User: The target is an acyl carrier protein from Alphaproteobacteria, and the binder is a nanobody. Where do they meet?

Target: MASVEEEIYDIVSDKADVPREKLEREARLDDLEIESLDIVEIIFAIEEKFDIQIPYNANDQEMEFETVGHVVDAVKKVIEEQT

Starting binder: QVQLVESGGGLVQPGGSLRLSCAASGFPDGEFANYIMGWFRQAPGQGLEAVAAIDGSGGRAYYADSVKGRFTISRDNSKNTLYLQMNSLRAEDTAVYYCAAKDVSPGKYRVTFDYWGQGTLVTVSS

Backbone model:
Amino acid sequence: MASVEEEIYDIVSDKADVPREKLEREARLDDLEIESLDIVEIIFAIEEKFDIQIPYNANDQEMEFETVGHVVDAVKKVIEEQT
Amino acid sequence: QVQLVESGGGLVQPGGSLRLSCAASGFPDGEFANYIMGWFRQAPGQGLEAVAAIDGSGGRAYYADSVKGRFTISRDNSKNTLYLQMNSLRAEDTAVYYCAAKDVSPGKYRVTFDYWGQGTLVTVSS
């Protein structure tokens, strides 16, 4: 049974076309050459996978990411708030 | 000041079609073509759901699984207009649909879209 973290890594690998072995919490999104549209696609896929709703219209600096770990932690927080 | 104005919503029967438009103007840092555009929707009593997004050139588009094969996002950068062609509509597509624009800043990865329209209501009912 895959963890939330591993499911997110799978989504990032698929949507951003990043080798799965490069994905770890400390990996920086800009070093992985992930683009802005890739982030949109990744977040759409995460919402569908976990049946959650991401706040696209909030001016919330907590939803600004530098690393893959930031994405994982933000998603886990939303899952906890909405389950 | 940025303005996004949606139009084309209305009442339609299941299986029907609608085409939504979003007229865009007033971008402070550049042209409409420099922005990722998206369609979002909110059904009664629900949160905001992503529907589709398209890059600045219109060359790459993404769709939620629930609308793939039925909806098409497109843009006409000469008219500063975003479109959503909605075919094979279902009752669960009933929602207020919002046009949104996202600034593409290098080195910054944000979820939020920066500019939003007021929404247009789509009701799918027999």

Advisor: The site spans the target's helical stretch from Ser36 to Glu48, which mixes acidic and hydrophobic side chains, and nearby residues including Tyr56, Met63 and Phe65. All structures and binding outcomes here are computed predictions, not measurements. Numbering is sequential along each chain, without an antibody scheme.

User: As a first step, does F32Y with A33S in the binder sacrifice binding strength?

Advisor: No, predicted strength is preserved. Neither CDR1 position holds a steady target contact before or after, which may be why the added hydroxyls matter little. Only improvements are carried forward, so the starting design stays.

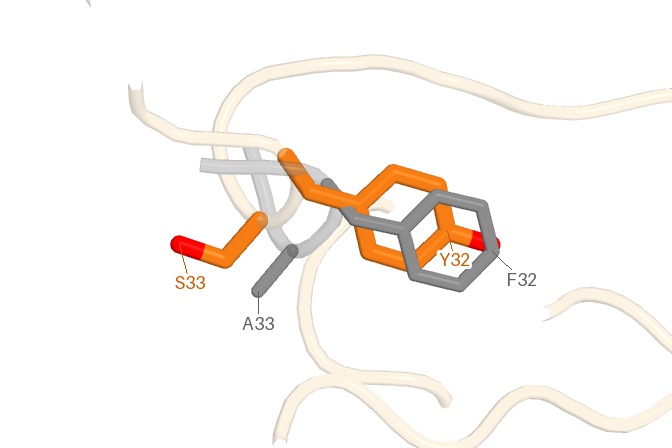
F32Y and A33S, with no target residue near enough to draw; close-ups show old side chains gray, new ones orange and target residues blue. Throughout, dashed lines are the polar contacts of just the one model drawn; some don't hold up in repeat predictions, and the text doesn't count them.

User: State whether Y62N is favourable or unfavourable for binding.

Advisor: Neither; it looks neutral in the prediction. In CDR2, the smaller asparagine still lies against the target's Glu41 and Phe44, suggesting that the aromatic ring is dispensable.

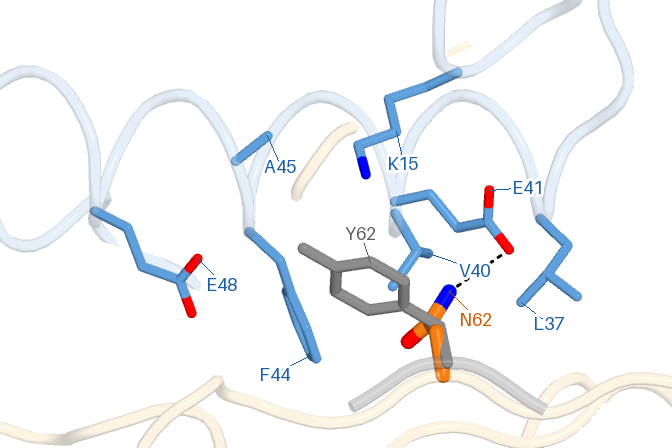
Y62N beside target Leu37, Glu41 and Phe44.

User: True or false: with V111I and T112N, the binder no longer binds as well as the best design so far.

Advisor: False; it is predicted to bind about as well. In CDR3, Ile111 keeps valine's hydrophobic target partners, Ile43, Ile54, Tyr56, Met63 and Phe65, but loses the backbone hydrogen bond with Met63. Binder Asn112 trades threonine's packing against target Tyr56 and Ala58 for a hydrogen bond to the Ala58 backbone.

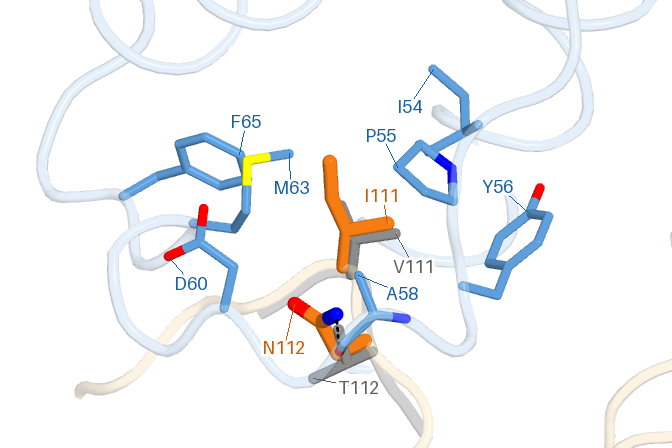
V111I and T112N among target Tyr56, Ala58, Met63 and Phe65.

User: Is R60D with T112F better, worse or the same for binding?

Advisor: About the same, as modelled. CDR2 position 60 loses its salt bridge to target Asp38 and most contact with Leu37. Binder Phe112 rests against target Ala58 and Asn59 instead of Tyr56 and Ala58, and binder Lys102 gains a hydrogen bond to target Ser36. Gains may offset losses.

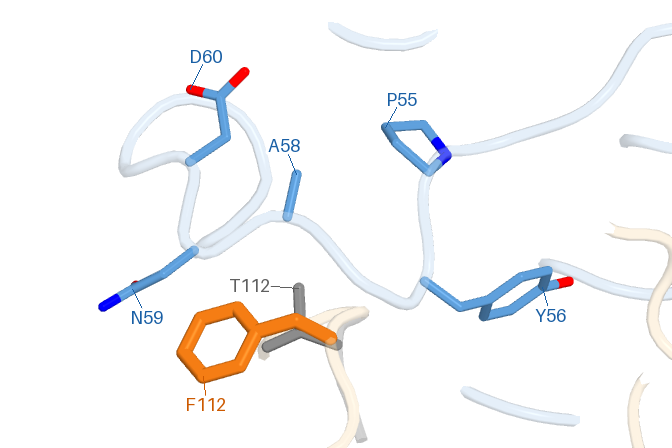
T112F near target Tyr56, Ala58 and Asn59.

User: Compared with the best design so far, does A53K with V111I improve binding?

Advisor: No, predicted binding declines, and the binder cannot be placed reliably. Its CDR2 Ala53 originally just brushes target Leu37, Val40 and Phe44. Since V111I is tolerated in an earlier step, a long, charged lysine facing that hydrophobic patch is the likelier cause.

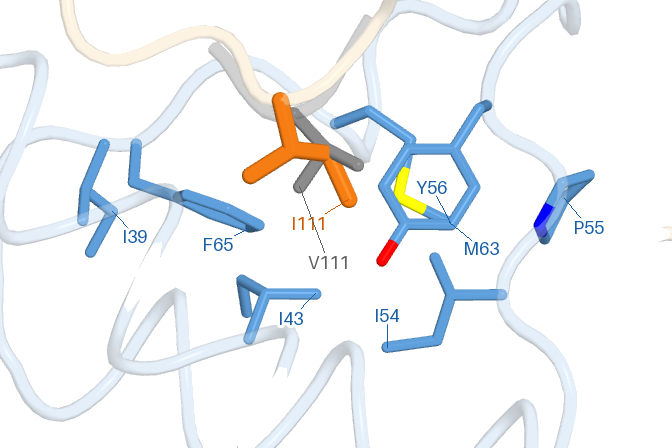
V111I with target Ile43, Tyr56, Met63 and Phe65.

User: Does I36W with R60L sacrifice binding strength?

Advisor: Yes, a great deal of predicted strength is lost, and no dependable arrangement emerges. Beforehand, CDR1 Ile36 sits against target Ser36 and Leu37, while binder Arg60 pairs with target Asp38. Tryptophan may crowd the helix and leucine cannot form a salt bridge, but their effects are not separated.

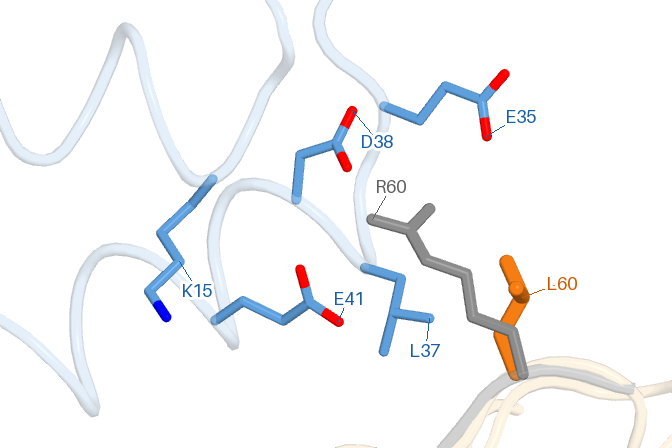
R60L, laid onto the earlier design's pose, near target Leu37, Asp38 and Glu41.

User: State whether I36L with Y62R is favourable or unfavourable.

Advisor: Neither; computed binding is about level. Binder Leu36 keeps the contacts with target Ser36 and Leu37 and adds Val40. Binder Arg62 retains target Glu41 and Phe44, reaches Leu37 and forms a salt bridge with Glu41. These extra contacts bring no clear benefit.

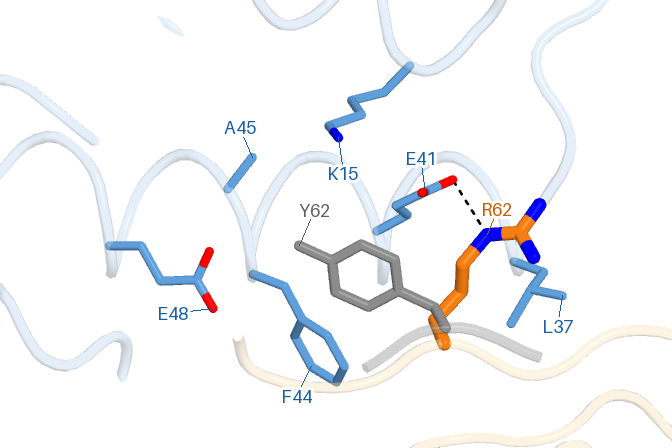
Y62R beside target Leu37, Glu41 and Phe44.

User: True or false: with Y62N and T112G, the binder no longer binds as well.

Advisor: False; it is predicted to bind better, and both mutations are carried forward. Binder Asn62 keeps target Glu41 but leaves Phe44, while binder Gly112 only grazes threonine's former partners. Elsewhere, binder Arg110 gains a salt bridge to target Glu62, and binder Lys108 and Asp114 gain backbone hydrogen bonds to target Ser36 and Asn59, respectively. Binder Val111 loses target Ile54 and Tyr56.

Glycine's flexibility may let CDR3 settle differently. Y62N alone looks neutral, so T112G appears to help, at least alongside it.

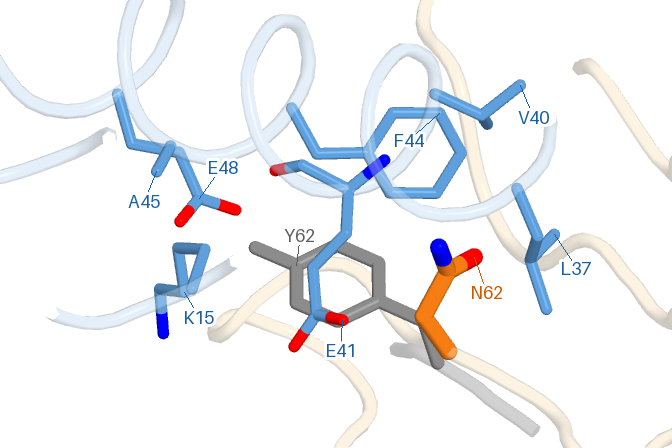
Y62N with target Glu41 and Phe44.

User: Is A61V with R110P better, worse or the same as the best design so far?

Advisor: Worse, by prediction. CDR2 position 61 skims target Leu37 either way. In CDR3, Pro110 touches target Phe65 but gives up arginine's salt bridge with Glu62 and packing against Glu64. Backbone hydrogen bonds to target Ser36 and Glu48 also disappear. Lost charge or a stiffer loop could contribute.

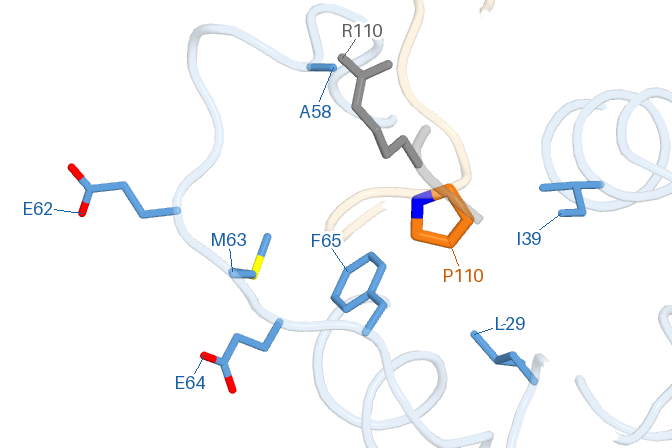
R110P near target Glu62, Glu64 and Phe65.

User: Does Y109R with F113I improve binding over the best design so far?

Advisor: No, modelled binding falls sharply, with no trustworthy placement. Binder Tyr109 normally nestles among target Leu29, Asp30, Ile34, Ile39 and Phe65, hydrogen bonding to the backbones of all but Ile39. Binder Phe113 covers target Val40 and pairs its backbone with Tyr56 and Ala58. Arginine seems a poor match for tyrosine's largely hydrophobic niche, though either mutation could be responsible.

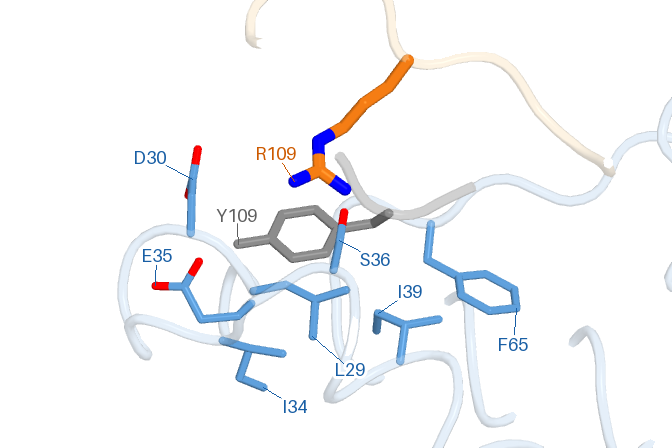
Y109R, laid onto the earlier design's pose, among target Leu29, Asp30, Ile34 and Phe65.

User: Does A61V with R110M sacrifice binding strength?

Advisor: Yes, predicted strength drops. Binder Val61 has no lasting contact, while Met110 lies against target Asn59 and Glu64 without the Glu62 salt bridge. Both replacements for arginine remove a positive charge beside acidic residues, a plausible explanation, but both come with A61V, which could also be responsible.

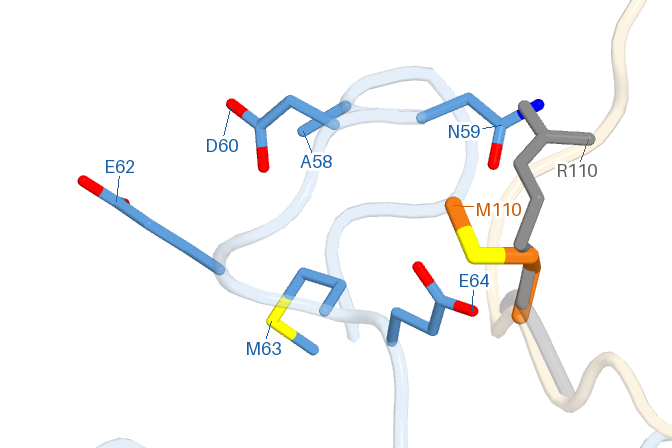
R110M near target Asn59, Glu62 and Glu64.

User: State whether K108L with F113W is favourable or unfavourable.

Advisor: Neither; the pair is predicted to be neutral. Binder Leu108 gives up lysine's packing against target Glu35 and its backbone hydrogen bond to Ser36. Binder Trp113 keeps target Val40 and the backbone bond to Tyr56, adding packing there but losing the bond to Ala58. A larger aromatic seems to fit.

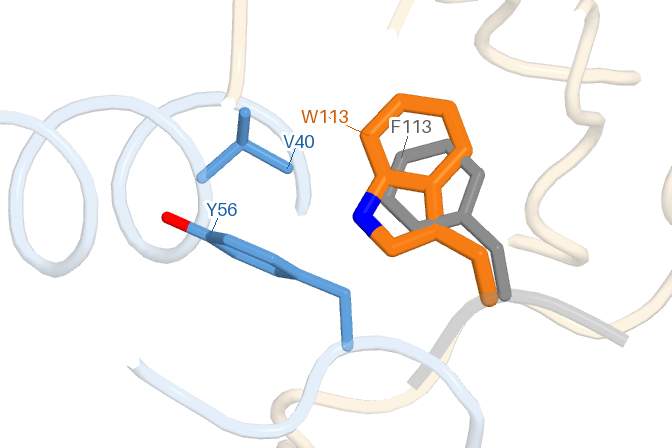
F113W beside target Val40 and Tyr56.

User: True or false: with R60K and K102L, the binder no longer binds as well as the best design so far.

Advisor: False; computed binding is better, and both mutations are kept. Binder Lys60 stays against target Leu37 and bridges to Glu35 and Asp38, where arginine bridges to Asp38 and Glu41. CDR3 position 102 only brushes target Val40 either way, though leucine may suit that hydrophobic neighbour better. Binder Ala53 now presses against target Phe44, while backbone bonds to target Ser36 and Met63 are lost. Neither mutation can be credited alone.

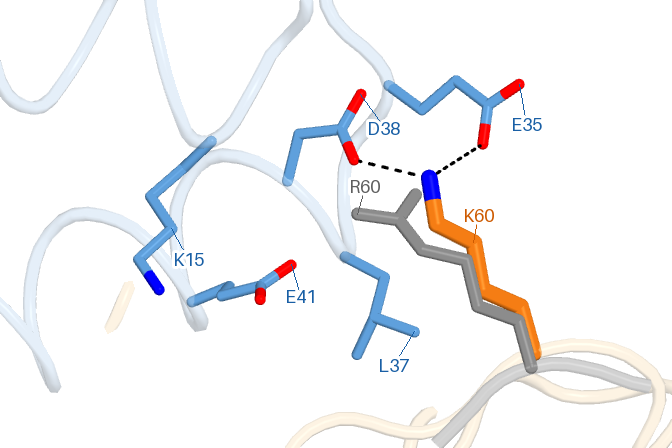
R60K among target Glu35, Leu37, Asp38 and Glu41.

User: Is A53W with V111R better, worse or the same?

Advisor: Far worse in the prediction, and the binder's position becomes uncertain. Before this step, binder Ala53 meets target Phe44, and binder Val111 sits among target Ile39, Ile43, Met63 and Phe65. Bulk at the first position and a buried charge at the second could each disrupt the fit.

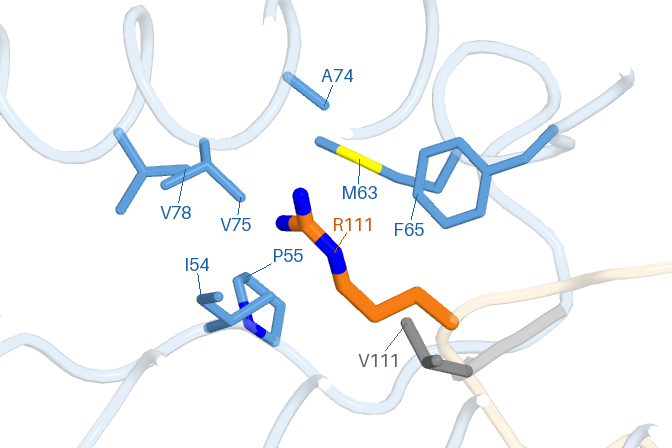
V111R with target Ile54, Met63 and Phe65.

User: Does A53R alone improve on the best design so far?

Advisor: No, predicted binding declines steeply. Arginine replaces alanine's contact with target Phe44 with a salt bridge to Glu47 and a hydrogen bond to Tyr56. However, binder Asn62 loses target Leu37 and Glu41, suggesting that making room for the long side chain displaces its neighbours.

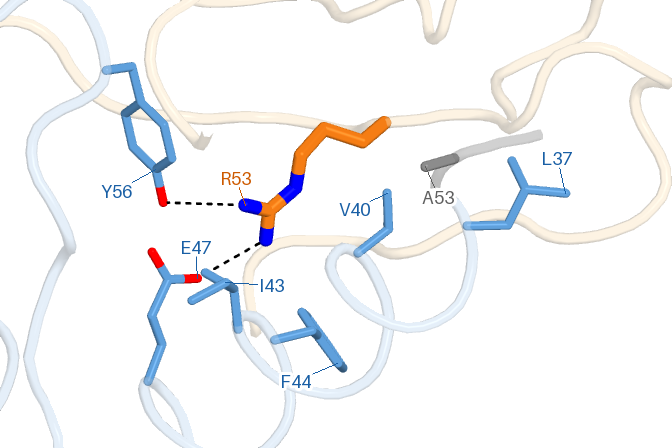
A53R near target Phe44, Glu47 and Tyr56.

User: Does G112A sacrifice binding strength?

Advisor: No, modelled strength holds. Where glycine skims target Tyr56 and Ala58, alanine rests against Ala58. There appears to be room for a methyl group, but without a gain, glycine stays.

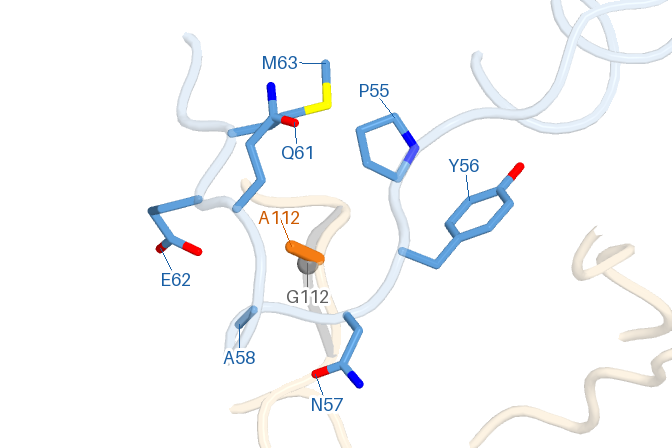
G112A beside target Tyr56 and Ala58.

User: State whether G112T is favourable or unfavourable.

Advisor: Neither; restoring threonine is predicted to be neutral. It regains packing against target Tyr56, and binder Val111 recovers its backbone bond to target Met63, but bonds to target Leu37, Ala58 and Asn59 disappear. Glycine's earlier advantage may therefore depend on the surrounding sequence.

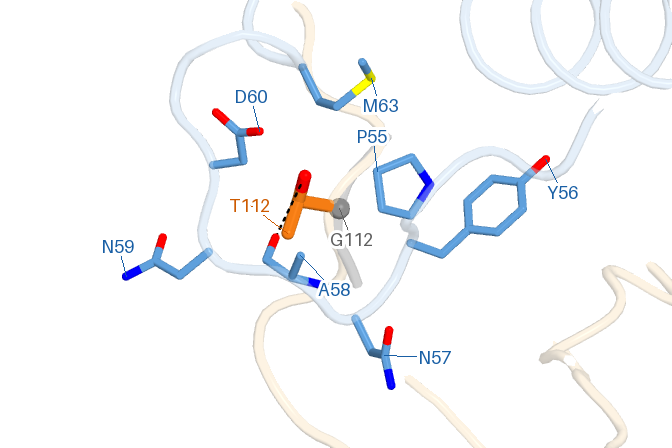
G112T near target Tyr56, Ala58 and Asn59.

User: True or false: with P106K, the binder no longer binds as well.

Advisor: False; it is expected to bind better, and the mutation is carried forward. CDR3 Pro106 has no lasting target contact, and lysine only just reaches target Glu64. Binder Lys108 and Val111 regain backbone bonds to target Ser36 and Met63, respectively. Direct contact explains little; a freer loop or positive charge near an acidic surface may help.

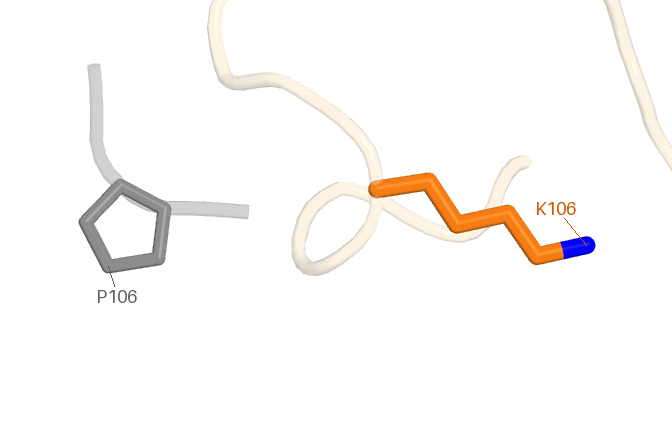
P106K, with the old binder laid onto the new pose and no target residue near enough to draw.

User: Is A53W alone better, worse or the same as the best design so far?

Advisor: Far worse, as computed. Tryptophan touches target Leu37, Val40 and Glu41 as well as alanine's partner Phe44. Yet binder framework residues lose contacts: Ala50 with target Tyr56, and Asp65 its backbone bond to target Glu48. The large ring may wedge the surfaces apart.

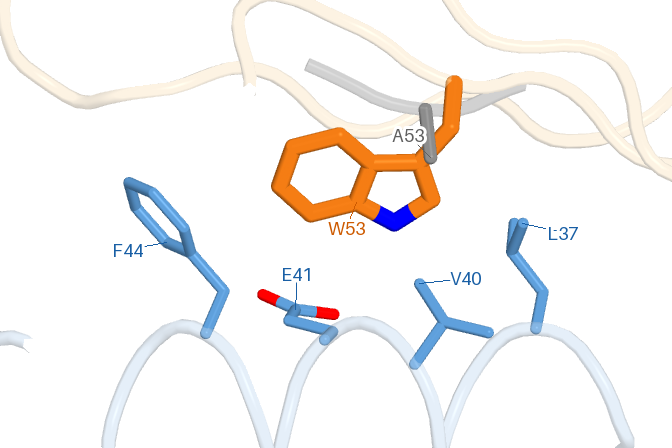
A53W among target Leu37, Val40, Glu41 and Phe44.

User: Which design is best overall, and what does this target want from a binder?

Advisor: The best carries R60K, Y62N, K102L, P106K and T112G. It is predicted to bind far better than the start, with a confidently modelled interface.

Final binder: QVQLVESGGGLVQPGGSLRLSCAASGFPDGEFANYIMGWFRQAPGQGLEAVAAIDGSGGKANYADSVKGRFTISRDNSKNTLYLQMNSLRAEDTAVYYCAALDVSKGKYRVGFDYWGQGTLVTVSS

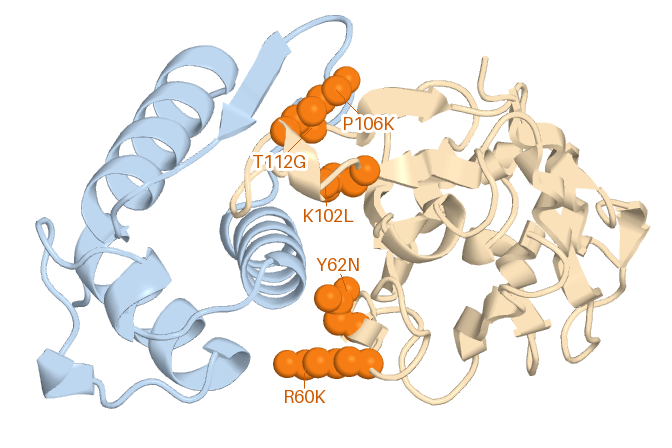
The whole final complex, target pale blue and binder pale orange, with side chains that differ from the start as orange spheres.

The predictions favour a CDR3 anchored by Tyr109 and a modest hydrophobic side chain at 111, both against target Ile39 and Phe65, with backbone hydrogen bonds to target Tyr56, Ala58, Met63 and Phe65. They also favour keeping an aromatic at binder position 113 and Arg110 beside target Glu62, although the evidence for all four positions comes from paired mutations. Binder framework residues Phe40, Ala50 and Trp116 surround target Tyr56.

Along the target's helix, the favoured binder has an aliphatic residue at 36, lysine at 60 near target Asp38 and asparagine at 62, though the last two positions tolerate alternatives, as does 112. Lysine is preferred to proline at binder position 106.

Most clearly, the predictions favour keeping binder Ala53 small: every variant with lysine, arginine or tryptophan there fares worse, even when it adds contacts. They also suggest avoiding charge at binder positions 109 and 111, and great bulk at 36.